# A helix and a strand against CheW

An isoleucine on a strand of the bacterial chemotaxis protein CheW offers its backbone for pairing, and a 90-residue minibinder lays a strand of its own alongside. All structures and binding effects described here come from computation, and none has been measured at the bench.

Target sequence: MDMDAFDGDEDAQKGKFLTFHLANEDYGIEIRFVTEIIGIQKITEVPEMPDYVKGVINLRGKVIPVMDVRRRFRLPPREYDDRTCIIVVDVGSRAVGLVVDKVNEVADISDSQIEPAPRAGSDKAGQYIRGMGKIGDEVKILLDVNRLLFDEELAGLGS

Starting binder: GYSFEVPYDEDLEKRLREKLKGKYKQLRILLQVAMKKALEDPENRRAELTGTVGGKTVRVIAEISENNIVRFTFNDEEIAEFVKRLLEEQ

Predicted structure:
């Protein structure tokens, strides 16, 4: 055994996910983007926003837009309750609160546990999905936070 | 704030999962995210996370020393003492 063969430990450290529920499905995002996990609070509606942008919240003086992830994914609507969470993610150039049904677990998911998402049709089926993460007997829908926050529909329609 | 220290090792993750389940799951998730974010910031080895536990706003700071000691700091004394006792054995 070569003493230099320790590269495998880096893969185990990279795959840290926060999982959460939407409409009875399990989803996951990388924890490196997560900065807050808070209960639902007053969201100030902002006019002329896409229907999935619920409004803004004030976090210690910083105004953070909030996306209703069920609406983003065109899932059935659900009334917010005391389990509803806002997961605040930050990708350097943007910080956004993601409203989800509830948080679930923190899980280690290495690249070897991630399979490609099934192709379910045209380009729409995989546009926010990074892959399917296997954890024991369960499968989690892993999201690409950058694509979720910077989709061309949101960013490119100003001209 | 209200602080305590524990060794950071693979058994800490197991103890968190075993001791903080059911209605304490959200507290466990806050601690786990704070620790893992602190590890992913090699320059500061520190992360602050805010979350809701039992209807309260909880702020937790995780700081991980070069000697693999994690210091948790909370804004709530009862939560700090509860977690400390759970992690020290009952």
């Amino acid at each position: 055994m070569d003493m230099d063969a320790f590269d495998g430990d880096e893969d185990a450290q990279k795959g840290k996910f926060l999982t959460f529920h939407l409409a009875n499905e399990d989803y996951g995002i990388e924890i490196r983007f997560v900065t807050e996990i808070i209960g639902i609070q007053k969201i100030t509606e902002v006019p002329e926003m896409p229907d999935y942008v619920k409004g803004v919240i004030n976090l210690r003086g910083k105004v953070i837009p909030v996306m209703d992830v069920r609406r983003r994914f065109r899932l059935p609507p659900r009334e917010y309750d005391d389990r509803t969470c806002i997961i605040v993610v930050d990708v350097g150039s943007r910080a956004v609160g993601l409203v989800v049904d509830k948080v679930n677990e923190v899980a280690d998911i290495s690249d070897s546990q991630i399979e490609p998402a099934p192709r379910a049709g045209s380009d729409k089926a995989g546009q926010y999905i990074r892959g399917m993460g296997k954890i024991g007997d369960e499968v989690k829908i892993l999201l690409d936070v950058n694509r979720l926050l910077f989709d061309e529909e949101l960013a490119g329609l100003g001209s | 704030g209200y602080s305590f220290e524990v060794p950071y090792d693979e058994d800490l993750e197991k103890r968190l999962r075993e001791k903080l389940k059911g209605k304490y799951k959200q507290l466990r998730i806050l601690l786990q995210v704070a620790m893992k974010k602190a590890l992913e910031d090699p320059e500061n080895r520190r992360a602050e996370l805010t979350g809701t536990v039992g209807g309260k706003t909880v702020r937790v700071i995780a700081e991980i020393s070069e000697n693999n000691i994690v210091r948790f700091t909370f804004n709530d004394e009862e939560i700090a003492e509860f977690v400390k006792r759970l992690l020290e054995e009952q």

That isoleucine is the target's I37, and it shares backbone hydrogen bonds with the binder's T50 and T52. Next door, the binder's second helix lies across the target's I31, V34 and V103 through V106, with salt bridges from binder R28 to target E105 and from binder K36 to target D108. Each trial modifies the template, meaning the best design so far, and is compared with it.

## The helix face and its neighboring strand

Trial 1 substitutes Q to Y at position 32, where the binder's glutamine rests against the target's V106 in mid-helix. The variant is predicted to bind worse and is set aside. It has no reliable placement on CheW, so its contacts cannot be read, but a rigid ring may be too bulky here.

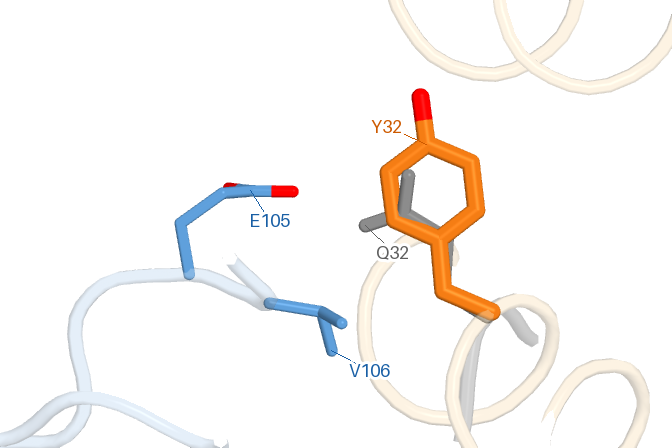
Q to Y at binder position 32, with the old side chain in gray, the new one in orange and target residues E105 and V106 in blue. Dashes in these pictures mark polar contacts in a single prediction; a bond that most other predictions lack is treated as absent in the text.

Trial 2 combines K to R at position 25 with L to N at position 49. The lysine hydrogen-bonds to the side chain and backbone of the target's N104, and the leucine lies against target T35 and I37. The pair ranks lower, with an uncertain docking. Either the broader head of arginine or the loss of a hydrophobic strand residue could be responsible.

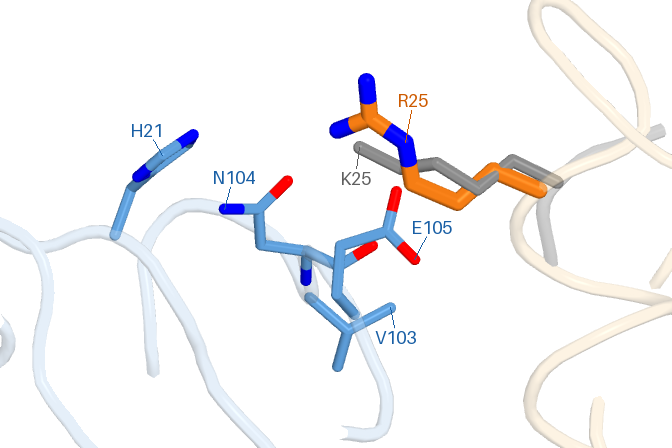
K to R at binder position 25, near target V103, N104 and E105.

Trial 3 makes E to K at position 48, a binder strand residue that only grazes the target's T35. This charge reversal scores below the template, and no dependable complex emerges. So faint a contact does not explain the loss.

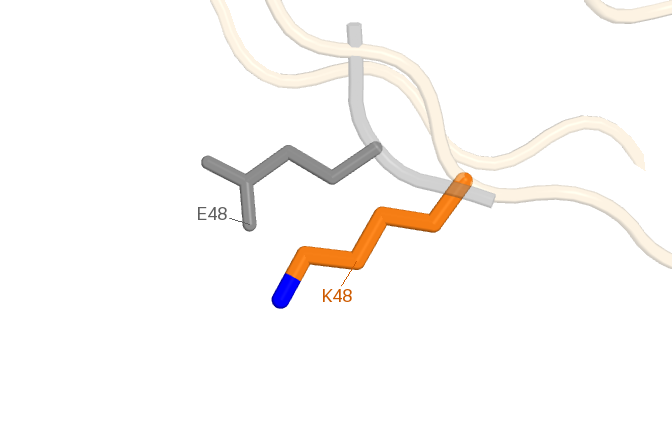
E to K at binder position 48, with no target residue near enough to draw.

In trial 4 the substitution is K to D at position 37. The binder's lysine leans on target V34 and hydrogen-bonds to the backbone of target R32 and V34. The change is predicted to be very harmful, leaving the binding mode unresolved. Backbone carbonyls welcome a long, positive hydrogen-bond donor, and a short, negative aspartate probably cannot serve them.

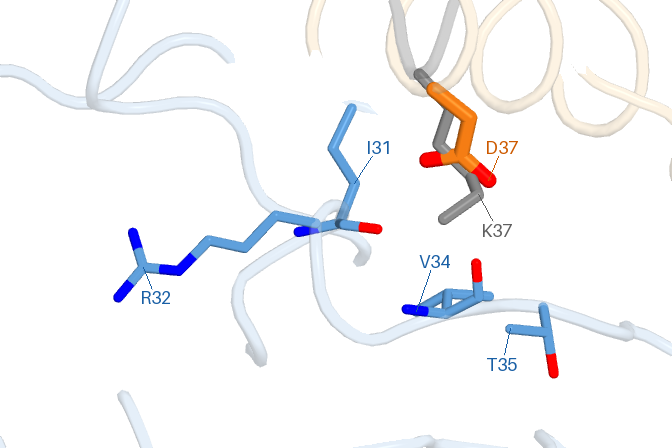
K to D at binder position 37, beside target I31, R32, V34 and T35.

Trial 5 tests T to H at position 52. Besides pairing with target I37, this threonine nestles against target I38 and hydrogen-bonds to the backbone of target G39. Histidine is inferior by the score, and its placement is doubtful. The ring likely fits poorly where a compact side chain supplied both packing and a hydroxyl.

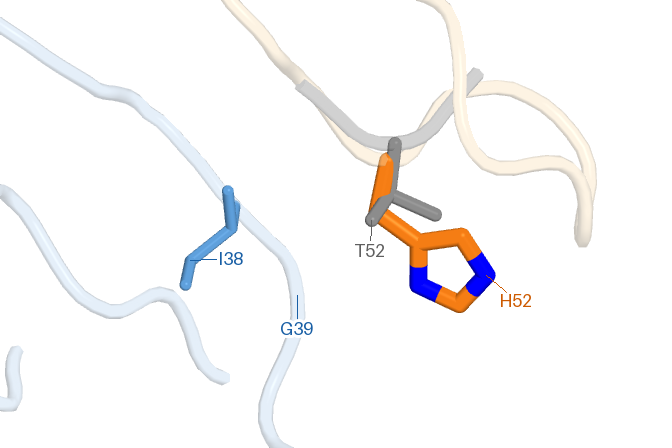
T to H at binder position 52, next to target I38 and G39.

Trial 6 makes K to V at position 37, replacing the lysine that reaches the backbone of target R32 and V34. The design ranks far lower and cannot be docked with confidence. Valine brings no negative charge, so repulsion alone would not account for both results here. The shared loss of lysine's reach and amino group is the likelier cause.

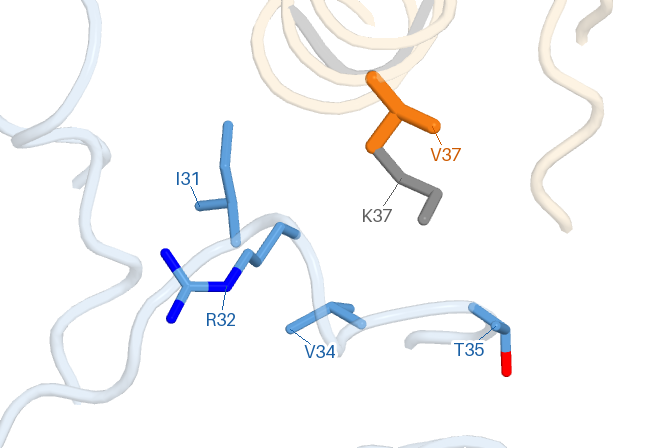
K to V at binder position 37, beside target I31, R32, V34 and T35.

Trial 7 pairs K to W at position 25 with E to R at position 40, near opposite ends of the helix. The lysine bonds to target N104, while the glutamate just brushes target K16, I31 and R32. Predicted binding is much worse, with no settled orientation. Tryptophan may disrupt the polar contacts, and arginine would face two positive target residues, but the effects cannot be separated.

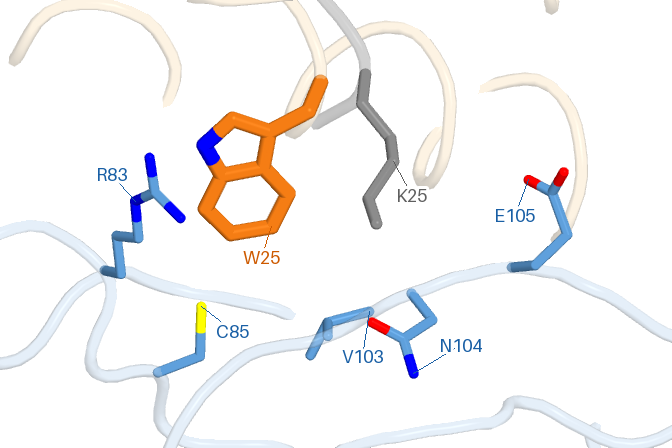
K to W at binder position 25, among target R83, C85, V103, N104 and E105.

Trial 8 brings E to A at position 40 together with L to D at position 49. The glutamate skims target K16, I31 and R32, and the leucine covers target T35 and I37. The variant ranks about level with the template and is not adopted. It docks differently, however: binder A40 meets target R83, and binder D49 hydrogen-bonds to the backbone of target V106 while pressing against the like-charged E105. The tie therefore says little about either substitution in the original arrangement.

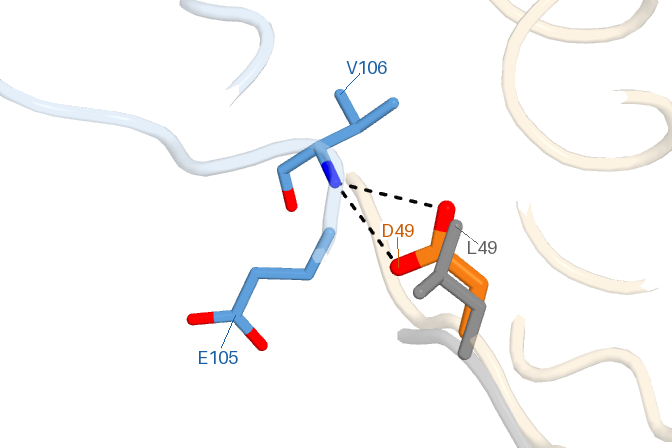
L to D at binder position 49, with target E105 and V106.

Trial 9 substitutes T to S at position 52, the binder residue that contacts target I37, I38 and G39. Serine scores below the template and yields no trustworthy complex. It keeps the hydroxyl but lacks the methyl group, which suggests that threonine's branched shape matters, whether for packing or for holding the strand extended. The starting design is still the template.

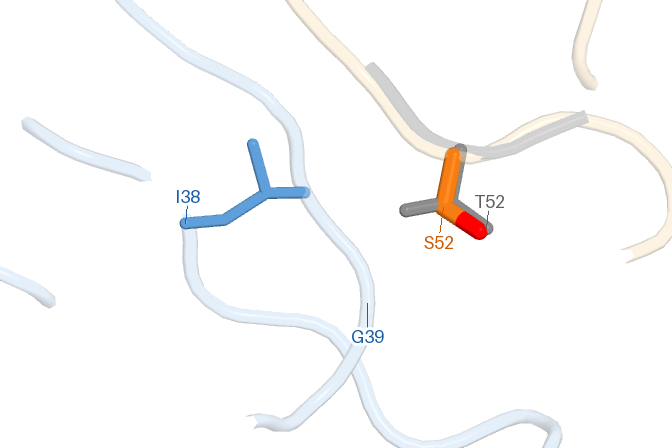
T to S at binder position 52, next to target I38 and G39.

## Along the helix, from the K16 patch to N104

Trial 10 joins L to A at position 39 with E to M at position 40. The leucine has no persistent target contact, and the glutamate sits at the fringe of target K16, I31 and R32. The pair is predicted to bind better and becomes the template.

Binder M40 now lies against target K16 and I31, while A39 makes no steady contact. Elsewhere, binder R17 gains a salt bridge to target E105, and binder K37 trades its backbone bond to target R32 and its packing with V34 for packing with R32. Methionine plausibly suits the isoleucine and the hydrocarbon stem of the lysine, though the alanine may share the credit.

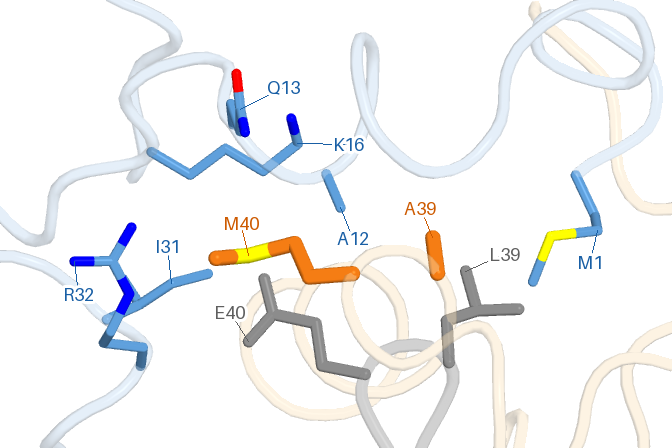
E to M at binder position 40 and L to A at position 39, with target A12, K16, I31 and R32.

Trial 11 introduces K to E at position 25 and G to N at position 51. The lysine is the binder's link to target N104, and the glycine lightly touches target I37 and I38 from between the pairing threonines. The combination ranks far below the template, its position on CheW undetermined. Glutamate's side chain cannot donate lysine's hydrogen bonds, and asparagine might crowd the paired strands; either could be enough.

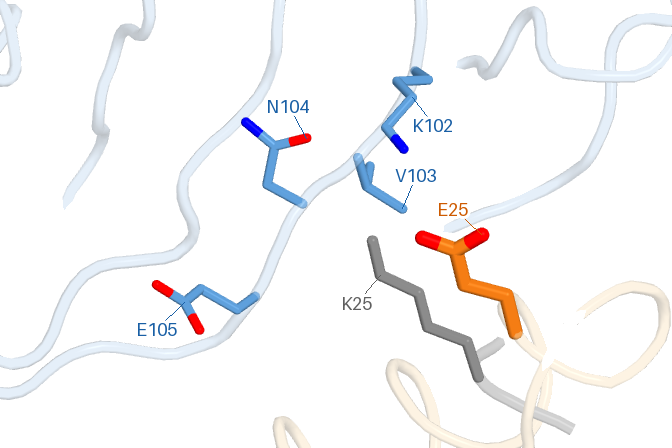
K to E at binder position 25, near target K102, V103, N104 and E105.

Trial 12 makes Q to L at position 32 and K to R at position 36. Both original residues contact target V106, and the lysine also reaches target K16 and forms the salt bridge to D108. The result is greatly inferior by the score, with no convincing docking. Leucine beside a valine and arginine beside an aspartate both look reasonable, so shape may matter more here than chemical class, though the responsible change is unknown.

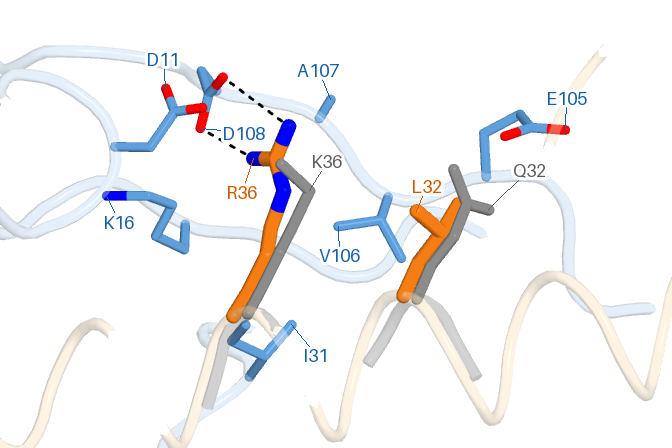
K to R at binder position 36 and Q to L at position 32, with target K16, I31, V106 and D108.

Trial 13 changes M to I at position 40, where the methionine rests on target K16 and I31. The variant is predicted to bind far better and takes over as the template. The isoleucine keeps the contact with target K16 and meets R32 in place of I31. A compact, less flexible hydrophobe may sit more snugly against the stems of these long basic side chains, although that modest shift does not fully explain so large a gain.

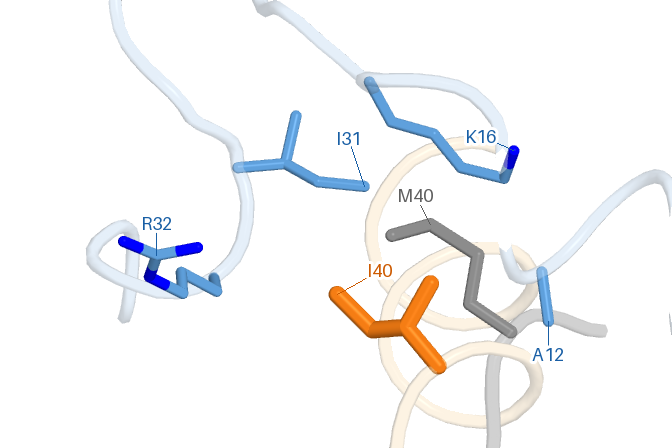
M to I at binder position 40, among target A12, K16, I31 and R32.

## The flanking segments and the helix lysines

Trial 14 makes K to P at position 23, in the binder loop leading into the interface helix, where the lysine has no lasting target contact. Proline is predicted to be helpful, and it is carried forward. It makes no steady contact either, but nearby binder K25 gains a hydrogen bond to the backbone of target V103. Proline restricts the backbone, so it may steady the start of the helix and help position that lysine.

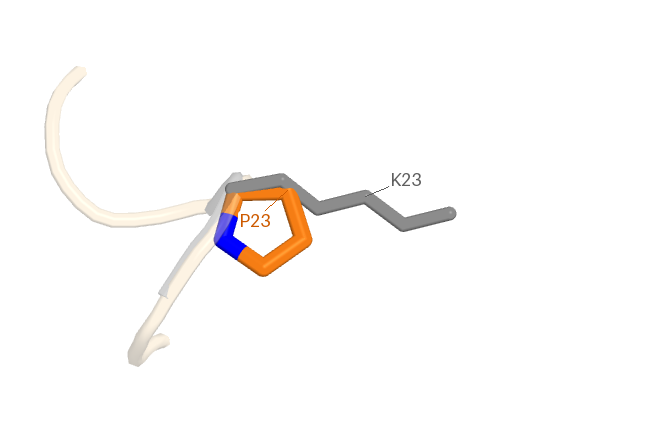
K to P at binder position 23, with no target residue within drawing range.

Trial 15 substitutes E to K at position 10, in the binder's first helix, where the glutamate touches F6 of the target's N-terminal loop. The change is predicted to be harmless but brings no clear gain, so the template stays. The lysine retains the F6 contact and adds a backbone hydrogen bond with target D4, which binder D9 now touches too. These additions may count for little because such a terminal segment is probably mobile.

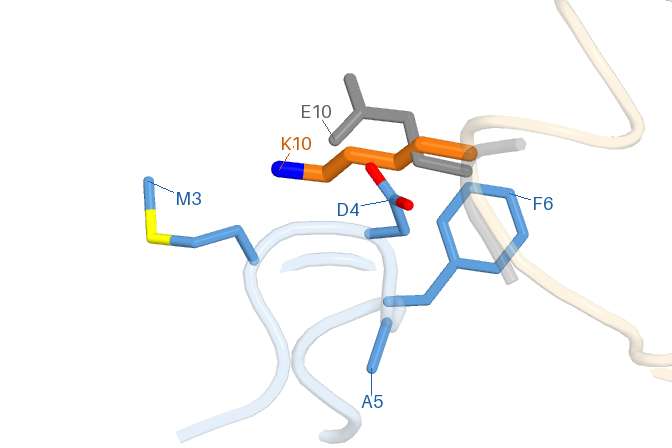
E to K at binder position 10, alongside target M3, D4, A5 and F6.

Trial 16 combines K to R at position 36 with I to R at position 40. The lysine bridges to target D108 and lies against V106 and the like-charged K16, while the isoleucine covers target K16 and R32. The variant scores far below the template and has no credible docked arrangement. Bulky positive groups beside the target's basic residues, together with the lost hydrophobe, offer a likely explanation, though neither arginine is tested alone.

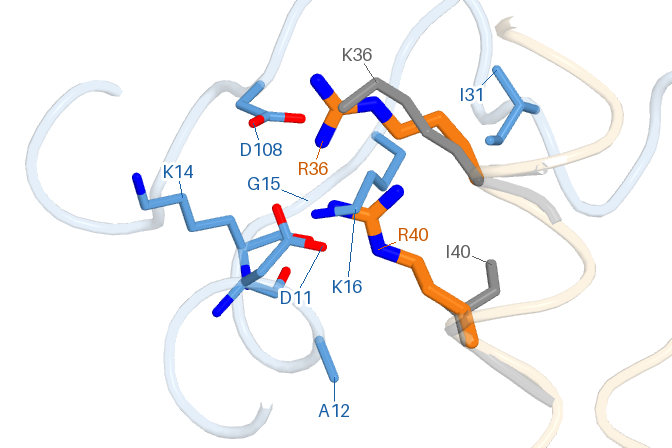
K to R at binder position 36 and I to R at position 40, with target D11, K16, I31 and D108.

Trial 17 pairs K to R at position 25 with K to P at position 37. Binder K25 bonds to the backbone of target V103 and N104, close to the positive K102. Binder K37 lies against target I31 and R32 and bonds to the backbone of V34. The design is predicted to bind much worse, and its docking is uncertain. Proline removes the donor at 37 and may distort the helix, which fits the other losses at that position, but the arginine could also contribute.

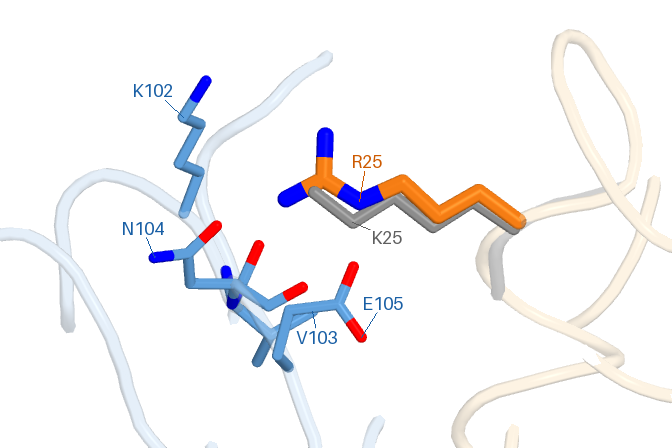
K to R at binder position 25, near target K102, V103, N104 and E105.

Trial 18 makes K to Y at position 36 alone, replacing the lysine that contacts target K16, V106 and D108. It ranks lower and is not kept. Tyrosine lies against target K16, I31 and V106, but the salt bridge is gone. Binder Y8 also loses its hydrogen bond to target D11, binder I40 its contact with K16, and binder T50 its backbone pairing with T35. The ring's added packing apparently cannot repay the lost charge pair and these disturbances.

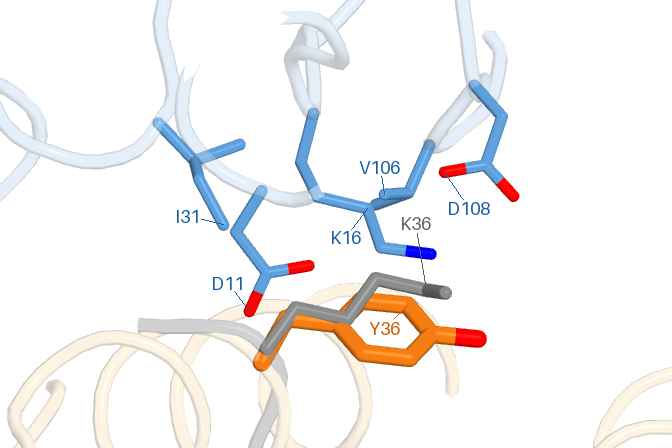
K to Y at binder position 36, among target D11, K16, I31, V106 and D108.

## The assembled interface

The best design is the one from trial 14, which differs from the start by K to P at position 23, L to A at position 39 and E to I at position 40. It ranks far higher than the starting binder, and its interface is predicted with confidence.

Final binder: GYSFEVPYDEDLEKRLREKLKGPYKQLRILLQVAMKKAAIDPENRRAELTGTVGGKTVRVIAEISENNIVRFTFNDEEIAEFVKRLLEEQ

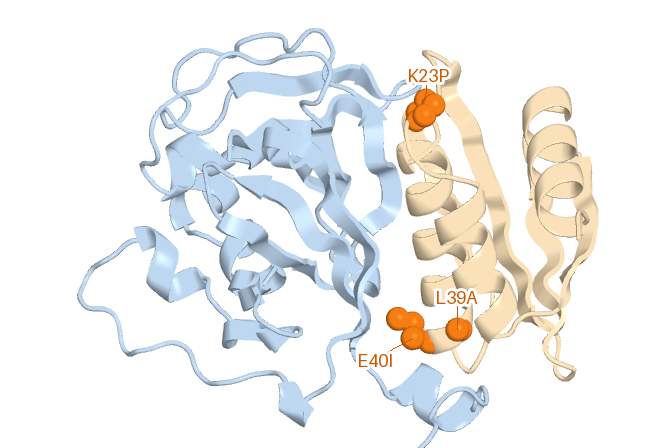
The final complex, with CheW in pale blue, the binder in pale orange and the side chains that differ from the start as orange spheres.

The predictions favor a helix with a nonpolar residue at binder position 40, best of all isoleucine among those tried, against the target's K16 and R32. They favor lysine at binder position 37, donating to the backbone of target V34, and at 36, pairing with target D108. Lysine at 25 also looks worth keeping for the backbone of target V103 and N104, although it is only ever replaced alongside another substitution. Glutamine at binder position 32 fares better than tyrosine over target V106, and proline is preferred in the loop at 23.

On the binder's strand, the models favor threonine at 52 beside target I37 through G39 and, for unclear reasons, glutamate over lysine at 48. Binder T50 completes the strand pairing, I29 and V33 cover target V103, I31 and V34, and R17 and R28 pair with target E105, though none of these is varied. The predictions argue against aromatic rings at binder positions 32 and 36, aspartate or valine at 37, and serine or histidine at 52. They also advise caution with arginine at 25, 36 or 40, since every combination containing it there ranks lower.